Interviewer: The target is the bacterial isomerase YddE: MKICLELPVEIIDAGLHTLIVPLNSIQKLLSVYPNESGLKDFCLENTIDIILIFSMNAVDKNNIAHTRVFAPKYGYLEDPATGSGDSAFGYYMLKHGLWDGSLCSIEQGGDNRVFNIIKLQFQDNVLLFGGKATIRIDGVYYY

The starting nanobody, numbered sequentially rather than by an antibody scheme, is: QVQLQESGGGLVQAGGSLRLSCAASGNSYDLNYMGWYRQAPGKEREFVAAITNHGIARYADSVKGRFTISRDNAKNTVYLQMNSLKPEDTAVYYCASGLGEYWGQGTQVTVSS

All structures and effects on binding here are computed, not measured.

What does L99F do in the binder's CDR3?

Designer: Leu99 rests against target Cys4, Glu6, Leu7 and Asn24. The replacement is predicted to be neutral, so the starting design remains the parent, the best so far. Phenylalanine also reaches target Pro22, Leu23, Phe54 and Met56, but the extra contact brings no evident gain.

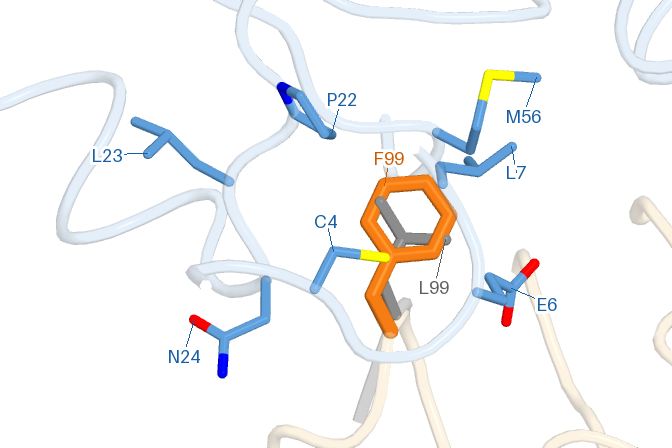
L99F is shown near target Cys4, Glu6, Leu7 and Asn24, with the old side chain gray, the new one orange and target residues blue. Here and below, any dashes link polar atoms that lie close in one sampled model; some don't hold up in repeat predictions, and the text doesn't count them.

Interviewer: What about H54Q with R58T, in CDR2?

Designer: His54 hydrogen-bonds to the backbone of target Asn62. Arg58 forms a salt bridge with target Glu6 and bonds to the His96 backbone. The pair ranks far lower and is dropped. No reliable binding arrangement emerges, and neither replacement can be blamed alone.

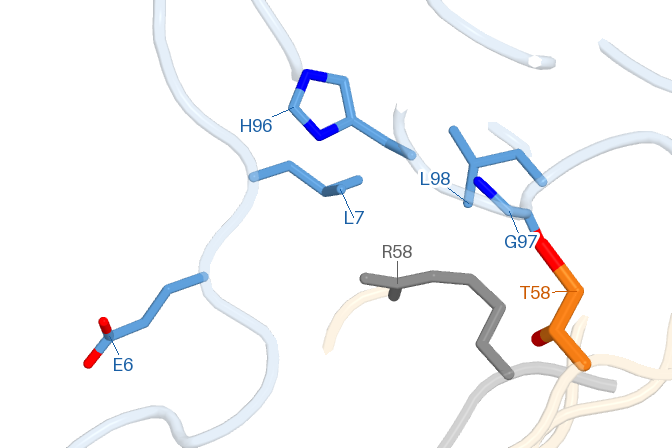
R58T is shown with target Glu6, His96, Gly97 and Leu98.

Interviewer: And Y33F with I56Y?

Designer: Tyr33, in CDR1, contacts target Glu6, Met56, Asn57 and Leu98, while Ile56, in CDR2, meets target Asp100. Together the replacements are predicted to weaken binding greatly, so the parent stays. The binder's placement becomes uncertain, leaving the cause unresolved.

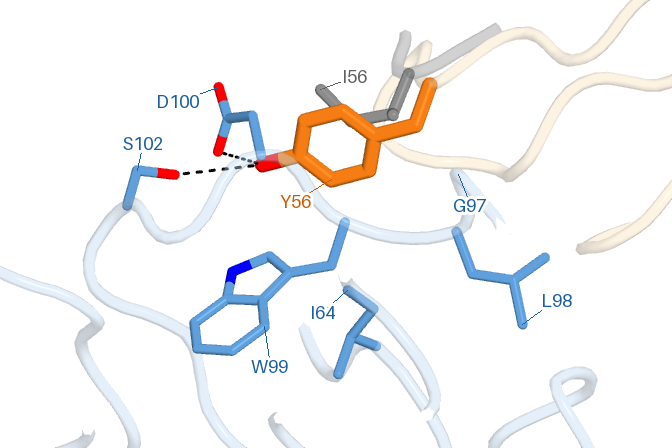
I56Y is shown with target Leu98, Trp99 and Asp100.

Interviewer: How does D30N fare in CDR1?

Designer: Asp30 hydrogen-bonds through its backbone to target Asn57. This design ranks higher and becomes the parent. Asn30 only grazes target Ile26 and Asn57, so contacts don't explain the gain, though removing a negative charge may help.

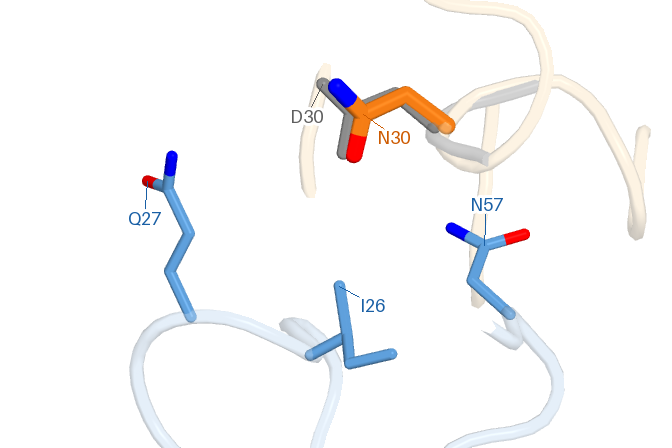
D30N is shown with target Ile26, Gln27 and Asn57.

Interviewer: And next door, L31I?

Designer: Leu31 just brushes target Asn57. The ranking is essentially unchanged, and leucine stays. Isoleucine makes no lasting target contact, which suggests this side chain contributes little to the interface.

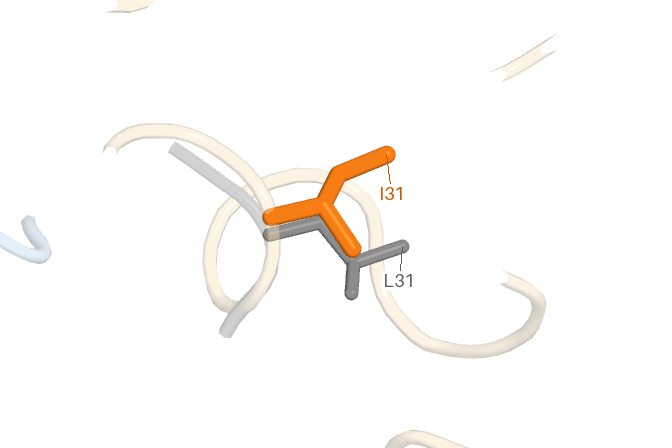
L31I is shown, with no target residue close enough to draw.

Interviewer: What happens with Y33V?

Designer: In this parent, Tyr33 lies against target Met56 and Leu98, and its backbone bonds to target Asn57. Valine is predicted to destabilize the complex severely and is rejected. The binder has no dependable position, perhaps because a short, branched side chain cannot cover that hydrophobic patch.

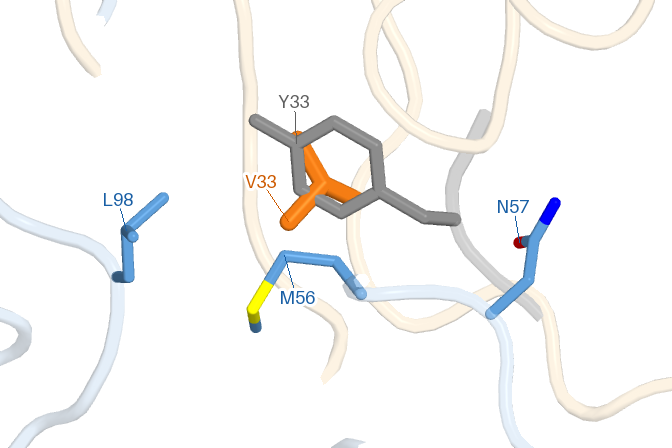
Y33V is shown with target Met56, Asn57 and Leu98.

Interviewer: What does T52N do in CDR2?

Designer: Thr52 lightly touches target Met56 and Leu98. The design ranks about level with the parent and is not kept. Asn52 skims target Ile64 and Leu98, apparently trading one marginal contact for another.

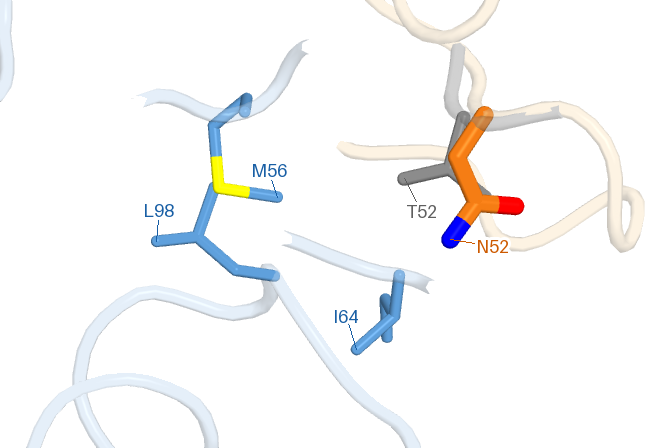
T52N is shown with target Met56, Ile64 and Leu98.

Interviewer: And G98D, in CDR3?

Designer: Gly98 makes faint contact with target Asn24 and Asn57. Aspartate is predicted to be strongly deleterious, so glycine stays. The complex cannot be modelled with confidence. There may be no room for a side chain, or the loop may need glycine's backbone freedom.

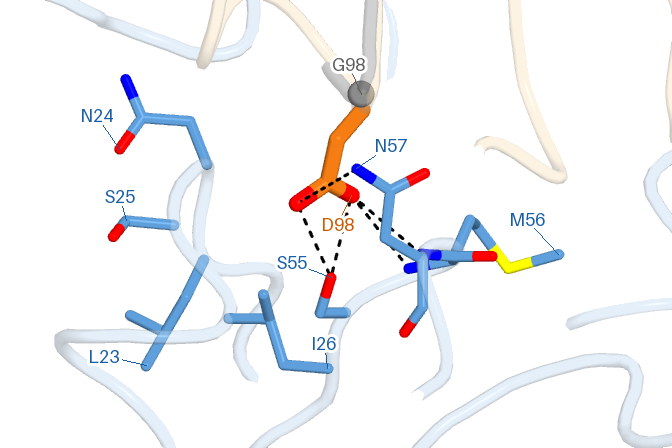
G98D is shown with target Asn24, Met56 and Asn57.

Interviewer: How about Y29F, in CDR1?

Designer: Tyr29 sits against target Ile26 and Val59. Phenylalanine is predicted to diminish binding and is discarded. It keeps both contacts and adds target Gln27, but binder Asn32, Phe47 and Leu99 lose their packing against target Lys61, Glu6 and Cys4, respectively. Removing the hydroxyl may subtly alter how the binder sits.

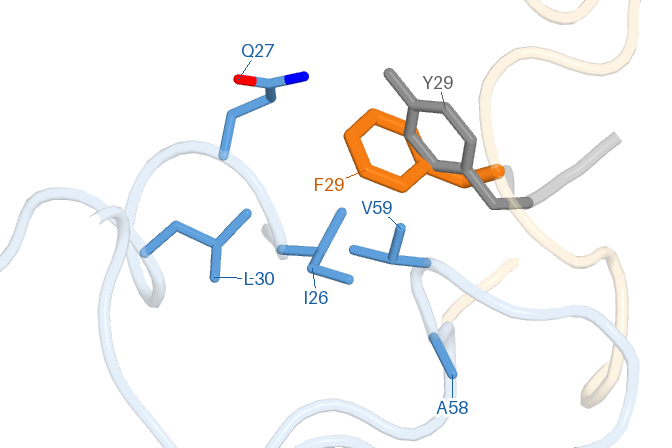
Y29F is shown with target Ile26, Gln27 and Val59.

Interviewer: What comes of Y33L?

Designer: Tyr33 spans target Met56 and Leu98. Leucine ranks far lower, and the parent stands. Leu33 retains only target Met56 and the binder shifts: its Asn30 gains bonds to target Ala58 and Lys61, while its Asn32 loses contacts with target Asn57 and Lys61. Hydrophobicity alone seems insufficient without tyrosine's reach and shape.

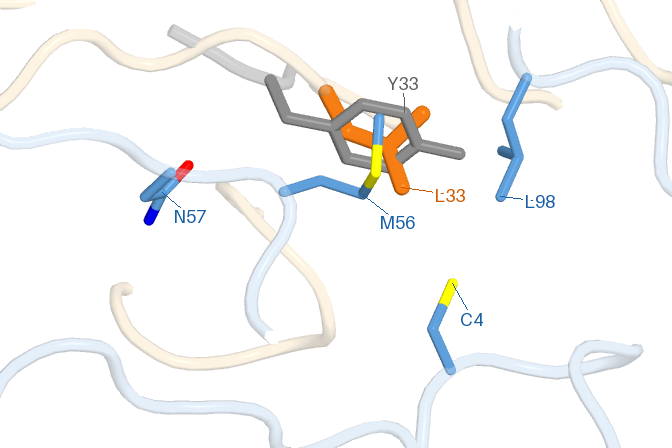
Y33L is shown with target Met56, Asn57 and Leu98.

Interviewer: And G98Q?

Designer: Gly98 lies at the edge of contact with target Asn24 and Asn57. Glutamine is predicted to weaken binding sharply and is not adopted. No trustworthy placement results. Since glutamine is uncharged, charge alone probably doesn't explain the aspartate result.

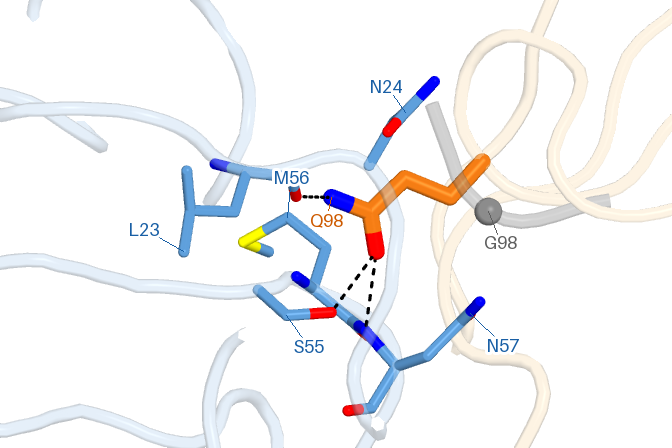
G98Q is shown with target Asn24, Met56 and Asn57.

Interviewer: What about L99S with E101T, in CDR3?

Designer: Leu99 nestles among target Cys4, Leu7, Asn24 and Met56, while Glu101 touches target Asn24 and hydrogen-bonds to Ser25. The pair is predicted to destabilize the complex greatly and is dropped. Its geometry is uncertain. Losing leucine's hydrophobic packing is a plausible cause, but the two effects aren't separated.

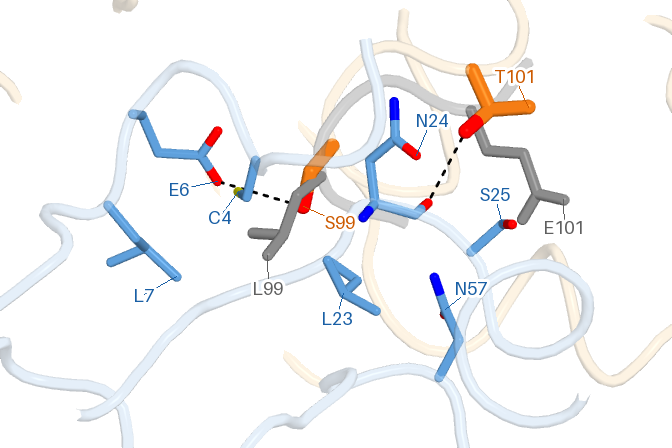
L99S and E101T are shown with target Cys4, Leu7, Asn24 and Ser25.

Interviewer: How does H54Y fare?

Designer: His54 bonds to the backbone of target Asn62 and touches target Ile64. Tyrosine is predicted to strengthen binding, and this design becomes the parent. Tyr54 keeps that bond, adds one to the backbone of target Ser105, and contacts target Asn63, Ile64 and Cys104. Its longer, hydroxyl-tipped side chain probably bridges the target's loop and neighbouring strand.

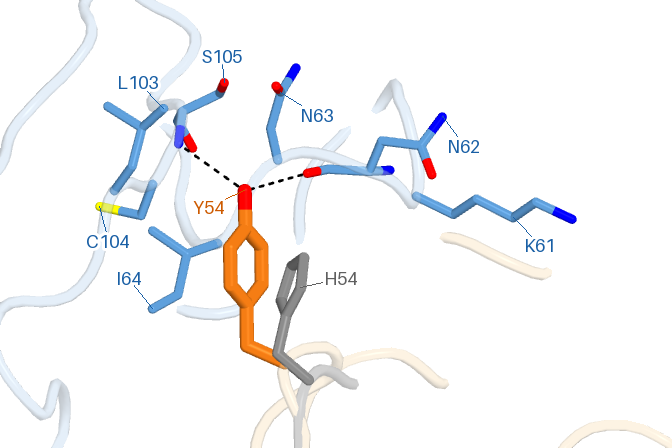
H54Y is shown with target Asn62, Ile64, Cys104 and Ser105.

Interviewer: And beside it, N53D?

Designer: Asn53 hydrogen-bonds to the target backbone at Lys61 and Asn63. Aspartate ranks far lower, so asparagine stays. No clear binding mode remains. Aspartate is similar in size but lacks the amide's hydrogen-bond donor, and its charge may be unwelcome near backbone carbonyls.

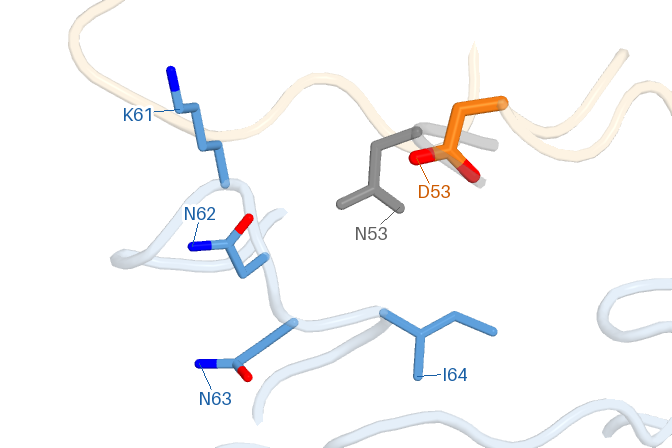
N53D is shown with target Lys61, Asn62 and Asn63.

Interviewer: What does G98T do?

Designer: Gly98 now grazes only target Asn57. Threonine is predicted to diminish binding severely and is rejected. Again the binder cannot be placed reliably. Charged, long and short side chains all fare badly, consistent with a need for glycine's size or flexibility.

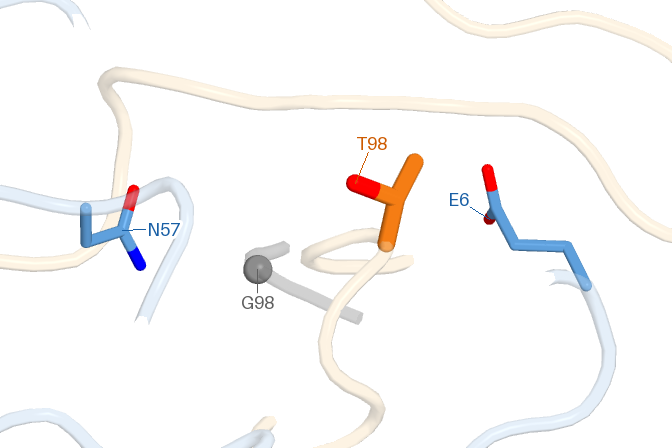
G98T is laid onto the parent's pose, with target Glu6 and Asn57.

Interviewer: And T52N with E101D?

Designer: Thr52 brushes target Met56 and Leu98, while Glu101 contacts target Asn24 and bonds to Ser25. The pair is predicted to boost binding and is carried forward. Asn52 bonds to the backbone of target Leu98, Asp101 keeps its neighbours but loses the hydrogen bond, and binder Asn32 gains a bond to the backbone of target Asp60. The new bonds may help, but neither replacement earns sole credit: T52N was neutral on an earlier parent, and E101D never appears alone.

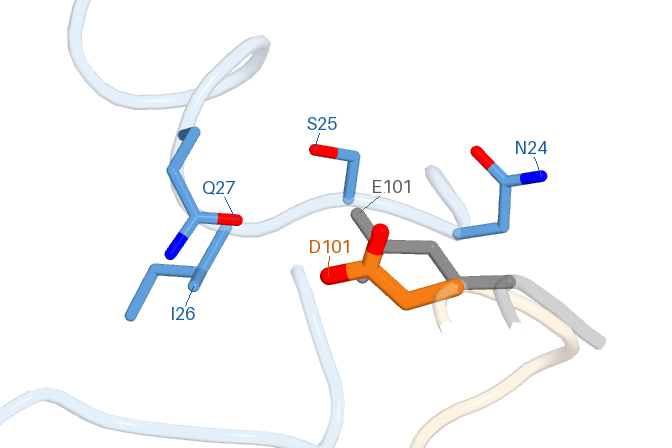
E101D is shown with target Asn24 and Ser25.

Interviewer: Which design is best overall?

Designer: The one carrying D30N, T52N, H54Y and E101D, which ranks far higher than the start: QVQLQESGGGLVQAGGSLRLSCAASGNSYNLNYMGWYRQAPGKEREFVAAINNYGIARYADSVKGRFTISRDNAKNTVYLQMNSLKPEDTAVYYCASGLGDYWGQGTQVTVSS

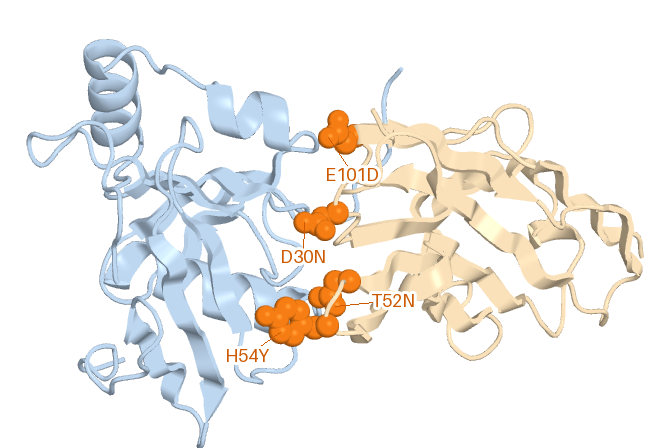
The final complex is shown with the target pale blue, the binder pale orange and the changed side chains as orange spheres.

Interviewer: What does this target want from a binder?

Designer: The predictions favor uncharged polar side chains that hydrogen-bond to the target's backbone. Binder asparagines at 30, 32 and 53 engage the target loop from Val59 to Asn63, binder Asn52 reaches target Leu98, and binder Tyr54 links target Asn62 and Ser105.

They also favor keeping the packing around target Met56, supplied by tyrosine at binder position 33 and a bulky hydrophobic residue, leucine or phenylalanine, at 99. Binder Ile56 and Arg58 cover target His96 to Asp100, although their individual importance is unresolved.

On the binder, the predictions argue against replacing Gly98, putting an aliphatic residue at 33, making 53 acidic or removing the hydroxyl of Tyr29.